A binder for this site on a Streptomyces Knr4/Smi1-like domain-containing protein faces a mixed chemical problem. The surface is rich in acidic side chains, with aliphatic and aromatic groups scattered among them. Burying a charge costs the water around it, so the binder must balance pairing with charges against covering nonpolar surface.

Target sequence: MNPDLTRLSELLPAPSGPGTAPDWDAAEAQLSTVLPEDYKELINTYGGGFIDGYLLLLEPGCPNDVYDQLKINAEREEANDALWQFTEKPSELQAEGSRLVCWATTDNGEYLYWLVRPGDDPDARPLLINDESGEQWEWYDTTVTRFLSAVLSGEIRSQILWDNFPLPAHQFRPARTM

Starting binder sequence: NLKIFLRLMIYAMRFLRRKARNNPDPDEVTELFYYLLDIIENLFHSSGGSEEEREVFEVQVRVWYREFERLLRRYQ

Predicted starting complex, target first:
Amino acid sequence: MNPDLTRLSELLPAPSGPGTAPDWDAAEAQLSTVLPEDYKELINTYGGGFIDGYLLLLEPGCPNDVYDQLKINAEREEANDALWQFTEKPSELQAEGSRLVCWATTDNGEYLYWLVRPGDDPDARPLLINDESGEQWEWYDTTVTRFLSAVLSGEIRSQILWDNFPLPAHQFRPARTM
Amino acid sequence: NLKIFLRLMIYAMRFLRRKARNNPDPDEVTELFYYLLDIIENLFHSSGGSEEEREVFEVQVRVWYREFERLLRRYQ
Repeated sequence: MNPDLTRLSELLPAPSGPGTAPDWDAAEAQLSTVLPEDYKELINTYGGGFIDGYLLLLEPGCPNDVYDQLKINAEREEANDALWQFTEKPSELQAEGSRLVCWATTDNGEYLYWLVRPGDDPDARPLLINDESGEQWEWYDTTVTRFLSAVLSGEIRSQILWDNFPLPAHQFRPARTM
Repeated sequence: NLKIFLRLMIYAMRFLRRKARNNPDPDEVTELFYYLLDIIENLFHSSGGSEEEREVFEVQVRVWYREFERLLRRYQ
């Protein structure tokens, strides 16, 4: 049992009822990378969905494609590749083979990623958050489950994410009920 | 330059997200989307941007359309 996921479930009650787990092998093949184990556990527990009416947790292959990590990530890659023809990448991305994989978006145009590098440990990837303008980046050396529990408890306060997030009473709306 | 127009798209989409969250009338949100897009496209084309800048702008417009389609579905 992941202790960060246990802590998260105390702050943010998991949905009842079994969901269909993603085809993790197919998702990893399409993303061309292994995904962190804590993320797989998180998605197997919650599925994709809407946290505090603000943060959209993405699930690879979600039937509700608003929350489909595979489609959203492909679009973010296209958008960022085009943008970086005329703007400077953050220094974290300038090493050859570095790329971003999106794991969440927000209802205010922020994007949350892993920094993925060749030969890295998937469970040790840092998180990056980008603001709506594409000009500000935050770096977090933590896992997704630890990041989420820390943000919802107030231990981490992002300067990029909306200042009304998190809510005092946390809510999760599963993507499959929308 | 191209960066200014990309910022305008981001701010326009942020405005639309807030509008849809507070008053999810899909016809009104759709009218606002096309109105803002028309303004931004006309300003961009009046700026005399290069062919390369135009190609990047067109990619971002396609992304913006897809984000808009998801926005409508999120609040239905």

The binder is a 76-residue minibinder that meets the target mainly through its first and third helices. All structures and changes in binding described here are computational predictions, unconfirmed by measurement. Each variant is compared with the template, the best design up to that point. Residues belong to the binder unless identified as the target's.

## Variant 1: positions 14, 70 and 73

Replacing arginine 14 with glutamate, arginine 70 with leucine and arginine 73 with lysine is predicted to destabilize the complex. In helix 3, Arg70 lies across target Val66 and Ile72 and forms a salt bridge with target Glu75; leucine keeps only the Val66 contact. In helix 1, Glu14 brings a negative charge near target Glu132. Lys73 preserves the bridge to target Asp65, so the other two replacements are the likelier causes.

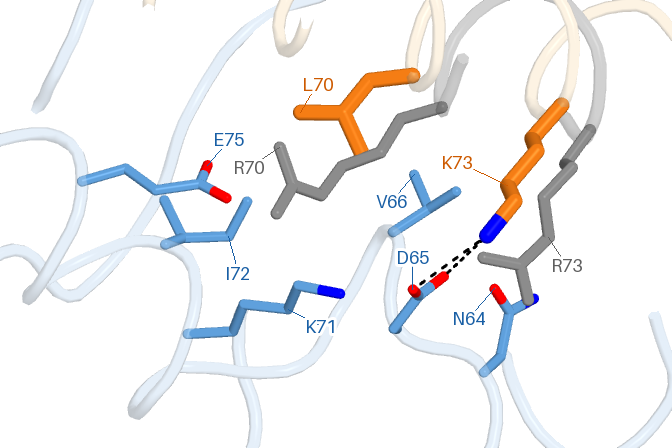
Arginine 70 to leucine and arginine 73 to lysine near target Asp65, Val66, Ile72 and Glu75, with old side chains gray, new ones orange and target residues blue. Dashes in these pictures mark polar contacts in a single prediction; the text follows the consensus of the predictions, so the two can differ.

## Variant 2: positions 17 and 66

Arginine 17 to glutamate, together with arginine 66 to proline, is predicted to destabilize the complex severely. In the template, Arg17 rests against target Asn108 and Arg66 pairs with target Glu78. The variant cannot be placed reliably, so its contacts are unknown. Plausibly the acidic surface repels the glutamate, while proline, which lacks a backbone NH, disturbs helix 3.

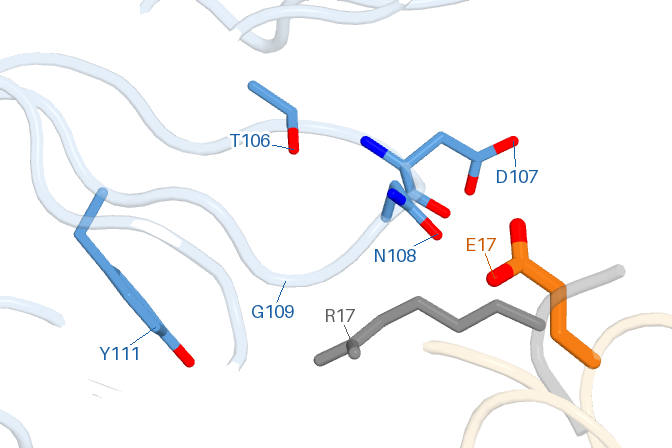
Arginine 17 to glutamate beside target Asp107, Asn108 and Gly109.

## Variant 3: positions 14, 53 and 67

This variant changes arginine 14 to asparagine, glutamate 53 to aspartate and glutamate 67 to valine, and is predicted to destabilize the complex. Position 14 stays marginal to the interface. The shorter Asp53 only grazes target Phe86, and Val67 gives up a salt bridge to target Arg76 and a hydrogen bond to target Tyr111. These losses may add up, but their shares cannot be separated.

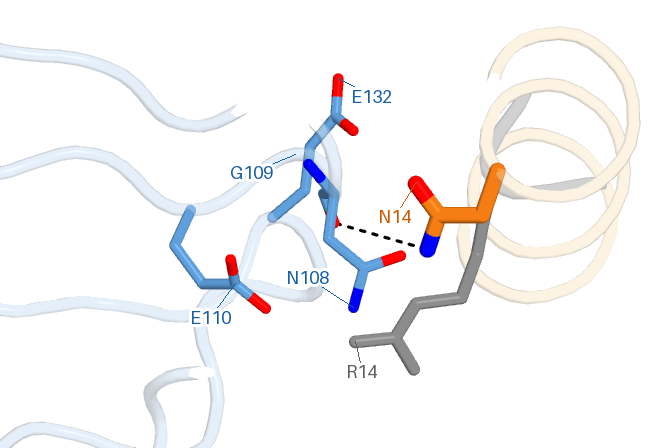
Arginine 14 to asparagine near target Asn108, Gly109 and Glu132.

## Variant 4: positions 63 and 70

Destabilization is predicted when valine 63 becomes leucine and arginine 70 becomes alanine. Leu63 extends from target Ala79 to target Glu75, but Ala70 reaches neither that glutamate nor target Ile72. The bridge from Arg66 to target Glu78 also disappears. As in variant 1, the loss of Arg70 is a reasonable suspect.

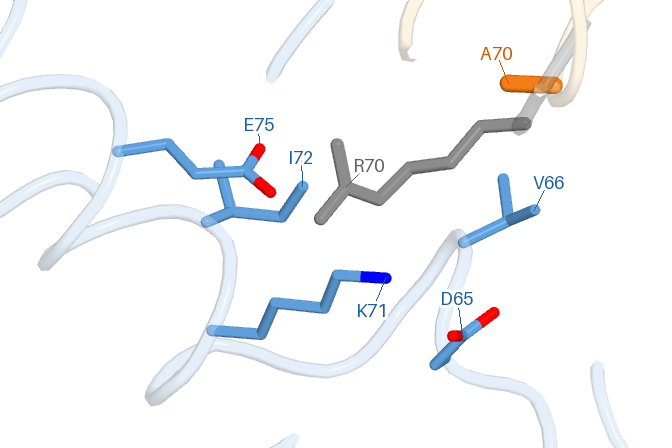
Arginine 70 to alanine near target Val66, Ile72 and Glu75.

## Variant 5: position 56

Valine 56 to isoleucine is predicted to leave the stability of the complex about the same. Both side chains sit on helix 3 against target Ala82 and Phe86, and the extra carbon finds no new partner. The template keeps valine.

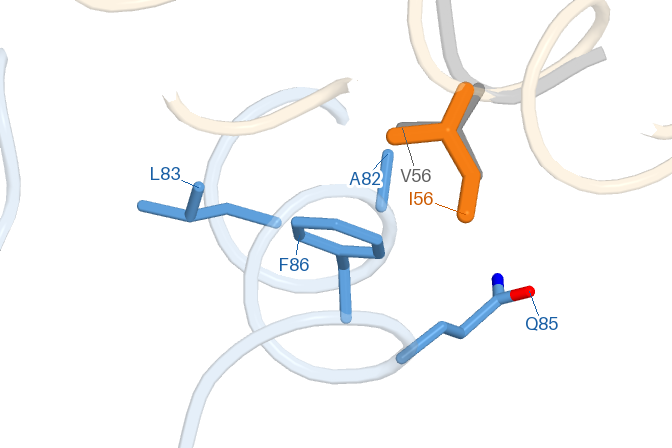
Valine 56 to isoleucine facing target Ala82 and Phe86.

## Variant 6: positions 41, 52 and 56

Together, glutamate 41 to valine, glutamate 52 to glutamine and valine 56 to alanine are predicted to stabilize the complex. Glu52 has no lasting partner, whereas Gln52 hydrogen-bonds to target Gln85 and leans on target Phe86. A neutral amide is probably easier than a carboxylate to settle beside that ring. Ala56 retains valine's contacts, and position 41, in helix 2, stays outside the interface. No replacement is isolated, and all three enter the template.

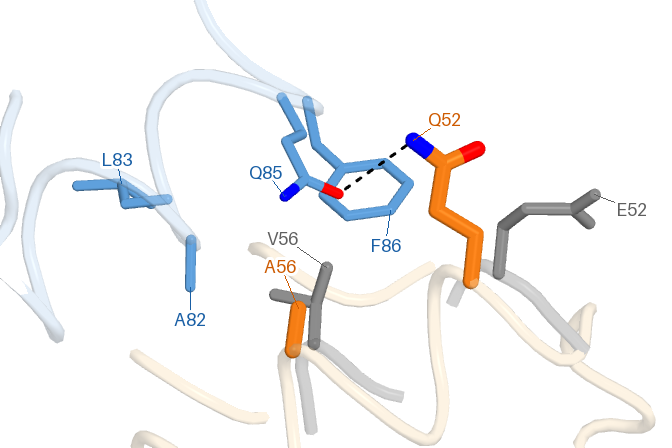
Valine 56 to alanine and glutamate 52 to glutamine near target Ala82, Gln85 and Phe86.

## Variant 7: positions 53 and 60

Changing glutamate 53 to alanine and glutamine 60 to proline is predicted to destabilize the complex. Ala53 falls short of target Phe86, and Pro60 loses glutamine's hydrogen bond to the backbone of target Ala79. Neighboring Gln52 and Ala56 shed contacts too, as might happen if proline distorts helix 3.

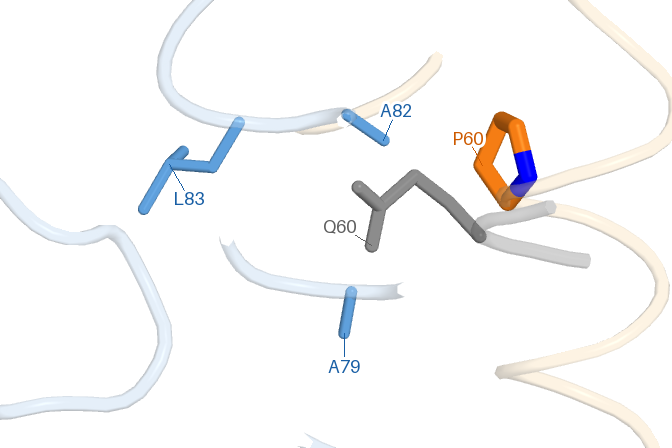
Glutamine 60 to proline near target Ala79, Ala82 and Leu83.

## Variant 8: position 17

On its own, arginine 17 to lysine is predicted to destabilize the complex. Arginine spans target Asp107 and Asn108, while lysine touches only Asp107. Since the charge is unchanged, the reach and flat shape of the guanidinium group seem to matter along this loop.

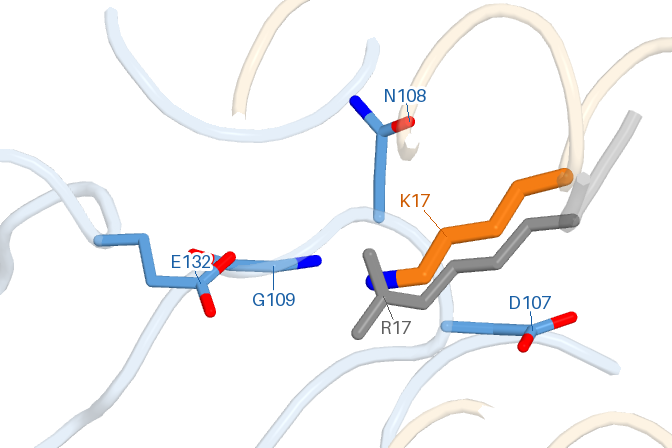
Arginine 17 to lysine beside target Asp107 and Asn108.

## Variant 9: position 2

Little change in stability is predicted for leucine 2 to valine. At the start of helix 1, either side chain meets target Phe86, although Ala56 slips off target Ala82 in the variant. A smaller aliphatic group appears sufficient, and the template is unchanged.

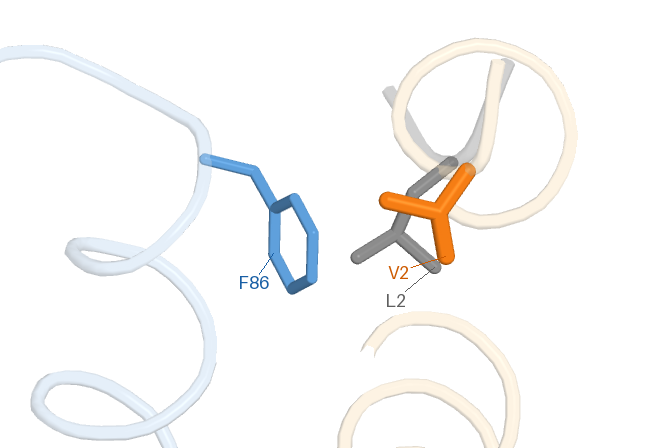
Leucine 2 to valine against target Phe86.

## Variant 10: position 74

Arginine 74 to leucine is predicted to stabilize the complex. Near the end of helix 3, arginine lies against target Phe50 and Leu56 and pairs with target Asp107. Leucine loses the salt bridge but keeps the nonpolar contacts, and Tyr75 now reaches target Phe50 as well. Covering this hydrophobic patch without desolvating a charge is apparently worth more than the ion pair. Leu74 is carried forward.

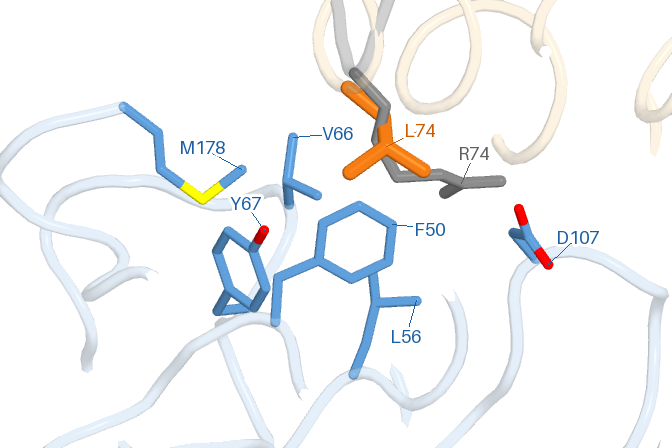
Arginine 74 to leucine near target Phe50, Leu56 and Asp107.

## Variant 11: positions 53, 60 and 67

With glutamate 53 to methionine, glutamine 60 to arginine and glutamate 67 to methionine, predicted stability hardly moves. Met53 leaves target Phe86. Arg60 keeps the backbone hydrogen bond to target Ala79 and gains target Ala82, but approaches the positive target Arg76. Met67 forfeits its bonds to target Arg76 and Tyr111, yet removes a negative charge from beside target Glu132. Gains and losses may cancel, and none of the replacements is kept.

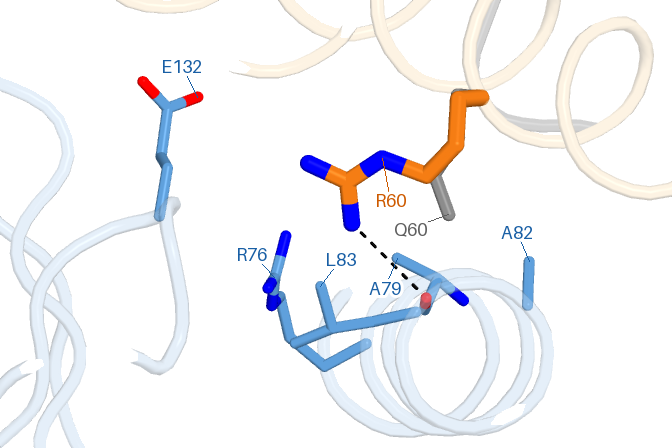
Glutamine 60 to arginine near target Arg76, Ala79 and Ala82.

## Variant 12: positions 10, 14 and 63

Isoleucine 10 to tyrosine, arginine 14 to threonine and valine 63 to tyrosine are together predicted neither to stabilize nor to destabilize the complex appreciably. Tyr10 keeps isoleucine's partners, target Glu132 and Ser133. Tyr63 spreads over more surface and hydrogen-bonds to target Arg76 and Tyr111. However, Glu67 loses its bridge to target Arg76, and Thr14 lacks the one that Arg14 makes to target Asp131 in this template. The new bonds may simply replace old ones, and the template stands.

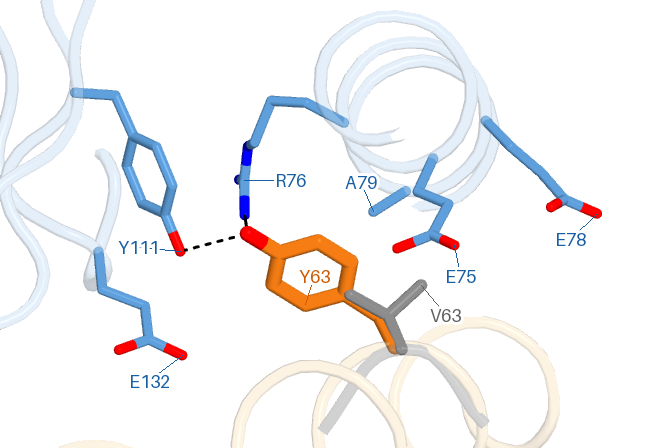
Valine 63 to tyrosine among target Glu75, Arg76, Ala79 and Tyr111.

## Variant 13: position 10

The replacement of isoleucine 10 with phenylalanine is predicted to stabilize the complex. Its partners remain target Glu132 and Ser133, while Arg17 shifts from target Asp107 toward target Gly109. The contacts do not clearly explain the gain, though a flat ring may cover the loop better. Tyrosine brought no net gain here, but it came with other replacements. Phe10 joins the template.

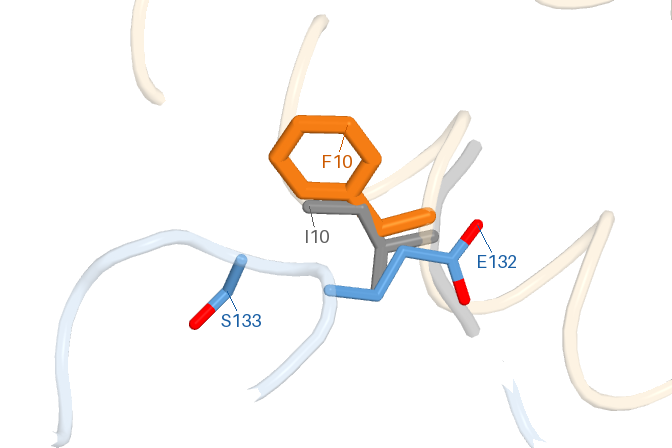
Isoleucine 10 to phenylalanine against target Glu132 and Ser133.

## Variant 14: positions 53 and 70

Glutamate 53 to isoleucine with arginine 70 to isoleucine is predicted to destabilize the complex. Ile53 still meets target Phe86, but Ile70 holds only target Val66, losing target Ile72 and Glu75. Arg66 takes up a bridge to that glutamate, apparently without making up the difference.

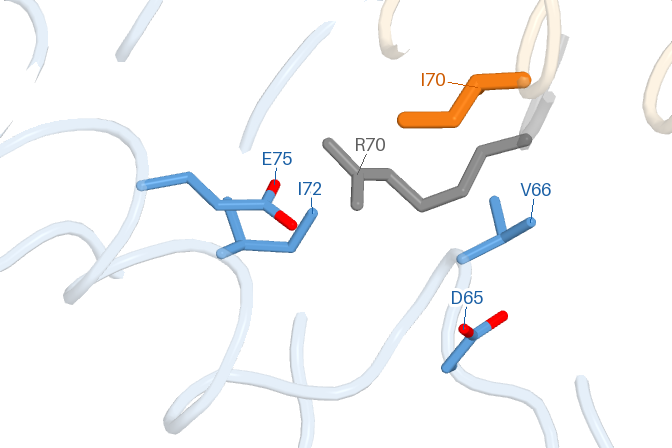
Arginine 70 to isoleucine near target Val66, Ile72 and Glu75.

## Variant 15: position 70

Arginine 70 to valine alone is predicted to destabilize the complex. Again only the contact with target Val66 survives and Arg66 pairs with target Glu75, while Gln60 and Val63 loosen from target Ala79. This variant isolates the position and agrees with those carrying leucine, alanine or isoleucine there. The site seems to need both arginine's long stem and its charged tip.

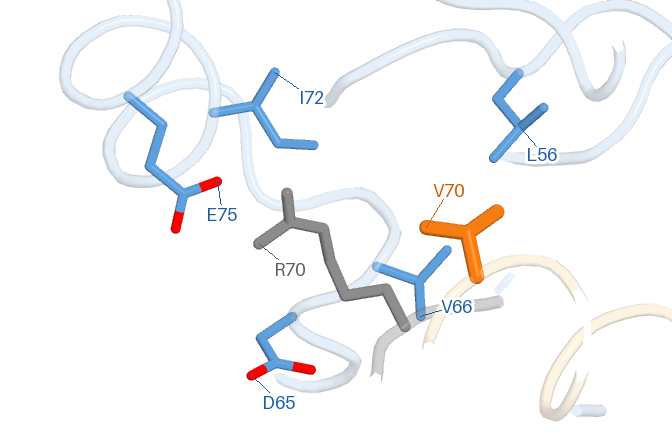
Arginine 70 to valine near target Val66, Ile72 and Glu75.

## Variant 16: position 60

Predicted stability is essentially unchanged by glutamine 60 to histidine. Histidine also hydrogen-bonds to the backbone of target Ala79, although Val63 loses touch with that residue. With the arginine and proline variants, this suggests that various hydrogen-bond donors can serve here. The template retains glutamine.

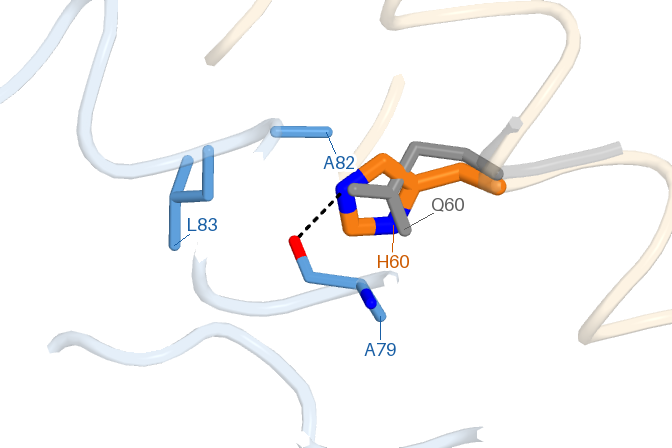
Glutamine 60 to histidine beside target Ala79.

## Variant 17: positions 17, 21 and 66

The combination of arginine 17 to lysine, arginine 21 to glutamate and arginine 66 to proline is predicted to destabilize the complex. Arg17, which by now pairs with target Glu132, gives way to a lysine that turns to target Asp107 and the backbone of target Gly53. Glu21 abandons arginine's bridge to target Asp107 and its contact with target Trp162, and Pro66 just brushes target Glu75. Charge reversal and helix strain could both add to the penalty already seen for Lys17.

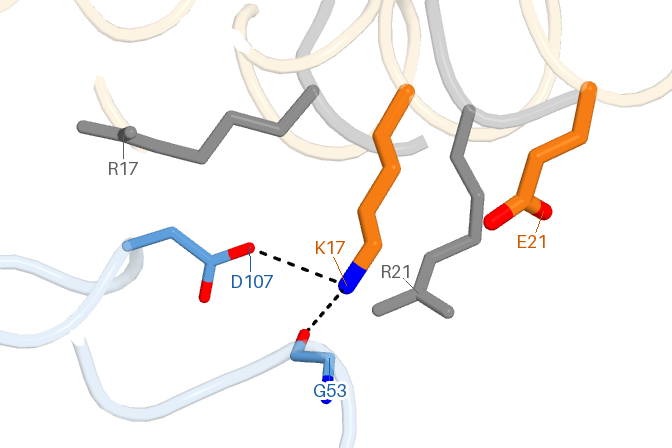
Arginine 17 to lysine and arginine 21 to glutamate near target Gly53 and Asp107, with the old binder laid onto the new pose.

## Variant 18: positions 2 and 3

Leucine 2 to valine, paired with lysine 3 to leucine, is predicted to stabilize the complex. Val2 stays on target Phe86. Lys3 touches target Thr87 and pairs with target Glu135, whereas Leu3 drops that bridge and covers both Phe86 and Thr87 of the target. Arg62 also loses its bridge to target Glu78. Valine 2 alone made little difference in an earlier template, so better nonpolar coverage by Leu3 is the likelier source of the gain. Both replacements are kept.

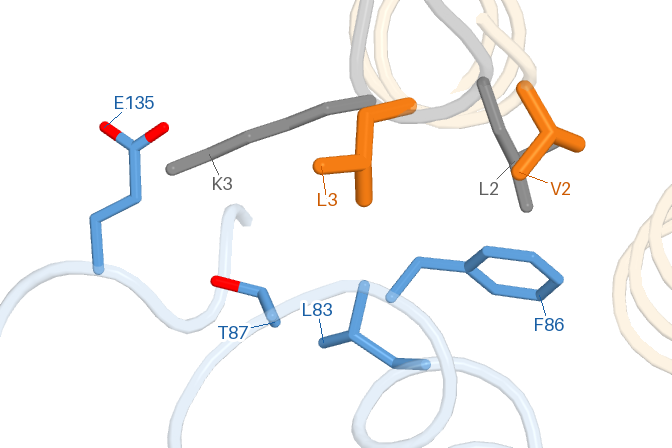
Lysine 3 to leucine and leucine 2 to valine near target Phe86, Thr87 and Glu135.

## What the target asks of a binder

Variant 18 is the best design overall, and its complex, modelled with confidence, is predicted to be far more stable than the starting one. It carries Val2, Leu3, Phe10, Val41, Gln52, Ala56 and Leu74.

Final binder sequence: NVLIFLRLMFYAMRFLRRKARNNPDPDEVTELFYYLLDIIVNLFHSSGGSEQEREAFEVQVRVWYREFERLLRLYQ

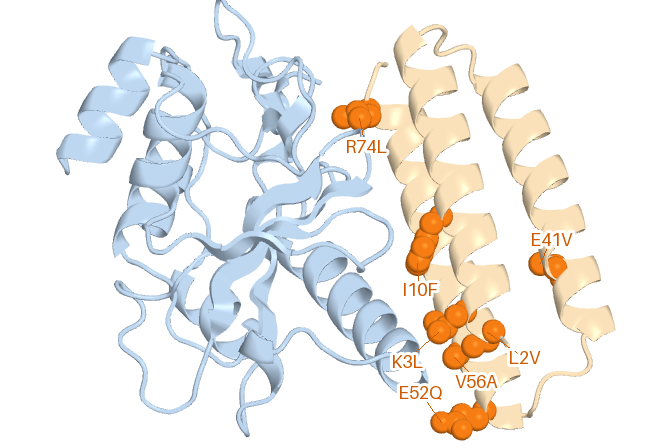
The whole final complex, with the target pale blue, the binder pale orange and side chains that differ from the start as orange spheres.

The predictions favor nonpolar side chains over the target's hydrophobic patches, even at the price of a salt bridge. Leu74 covers target Phe50 and Leu56, while Val2, Leu3 and Ala56 gather around target Phe86, with Gln52 bonding to target Gln85 alongside. Phenylalanine at position 10 suits the loop at target Glu132 and Ser133.

Among the acidic groups, the predictions favor arginine at position 70, facing target Glu75, and at position 17, along the loop at target Asn108. Arg7, Arg21 and Arg73 pair with target Glu135, Asp107 and Asp65 respectively, though their individual worth is untested. Position 60 appears to want a hydrogen-bond donor for the backbone of target Ala79. Glu67 bonds to target Arg76 and Tyr111, but can be exchanged in some combinations.

The predictions argue against short aliphatic residues at position 70 and lysine at position 17. On the weaker evidence of combined replacements, they also disfavor proline within helix 3 and glutamate at positions 14, 17 or 21, where helix 1 faces the target's acidic loops.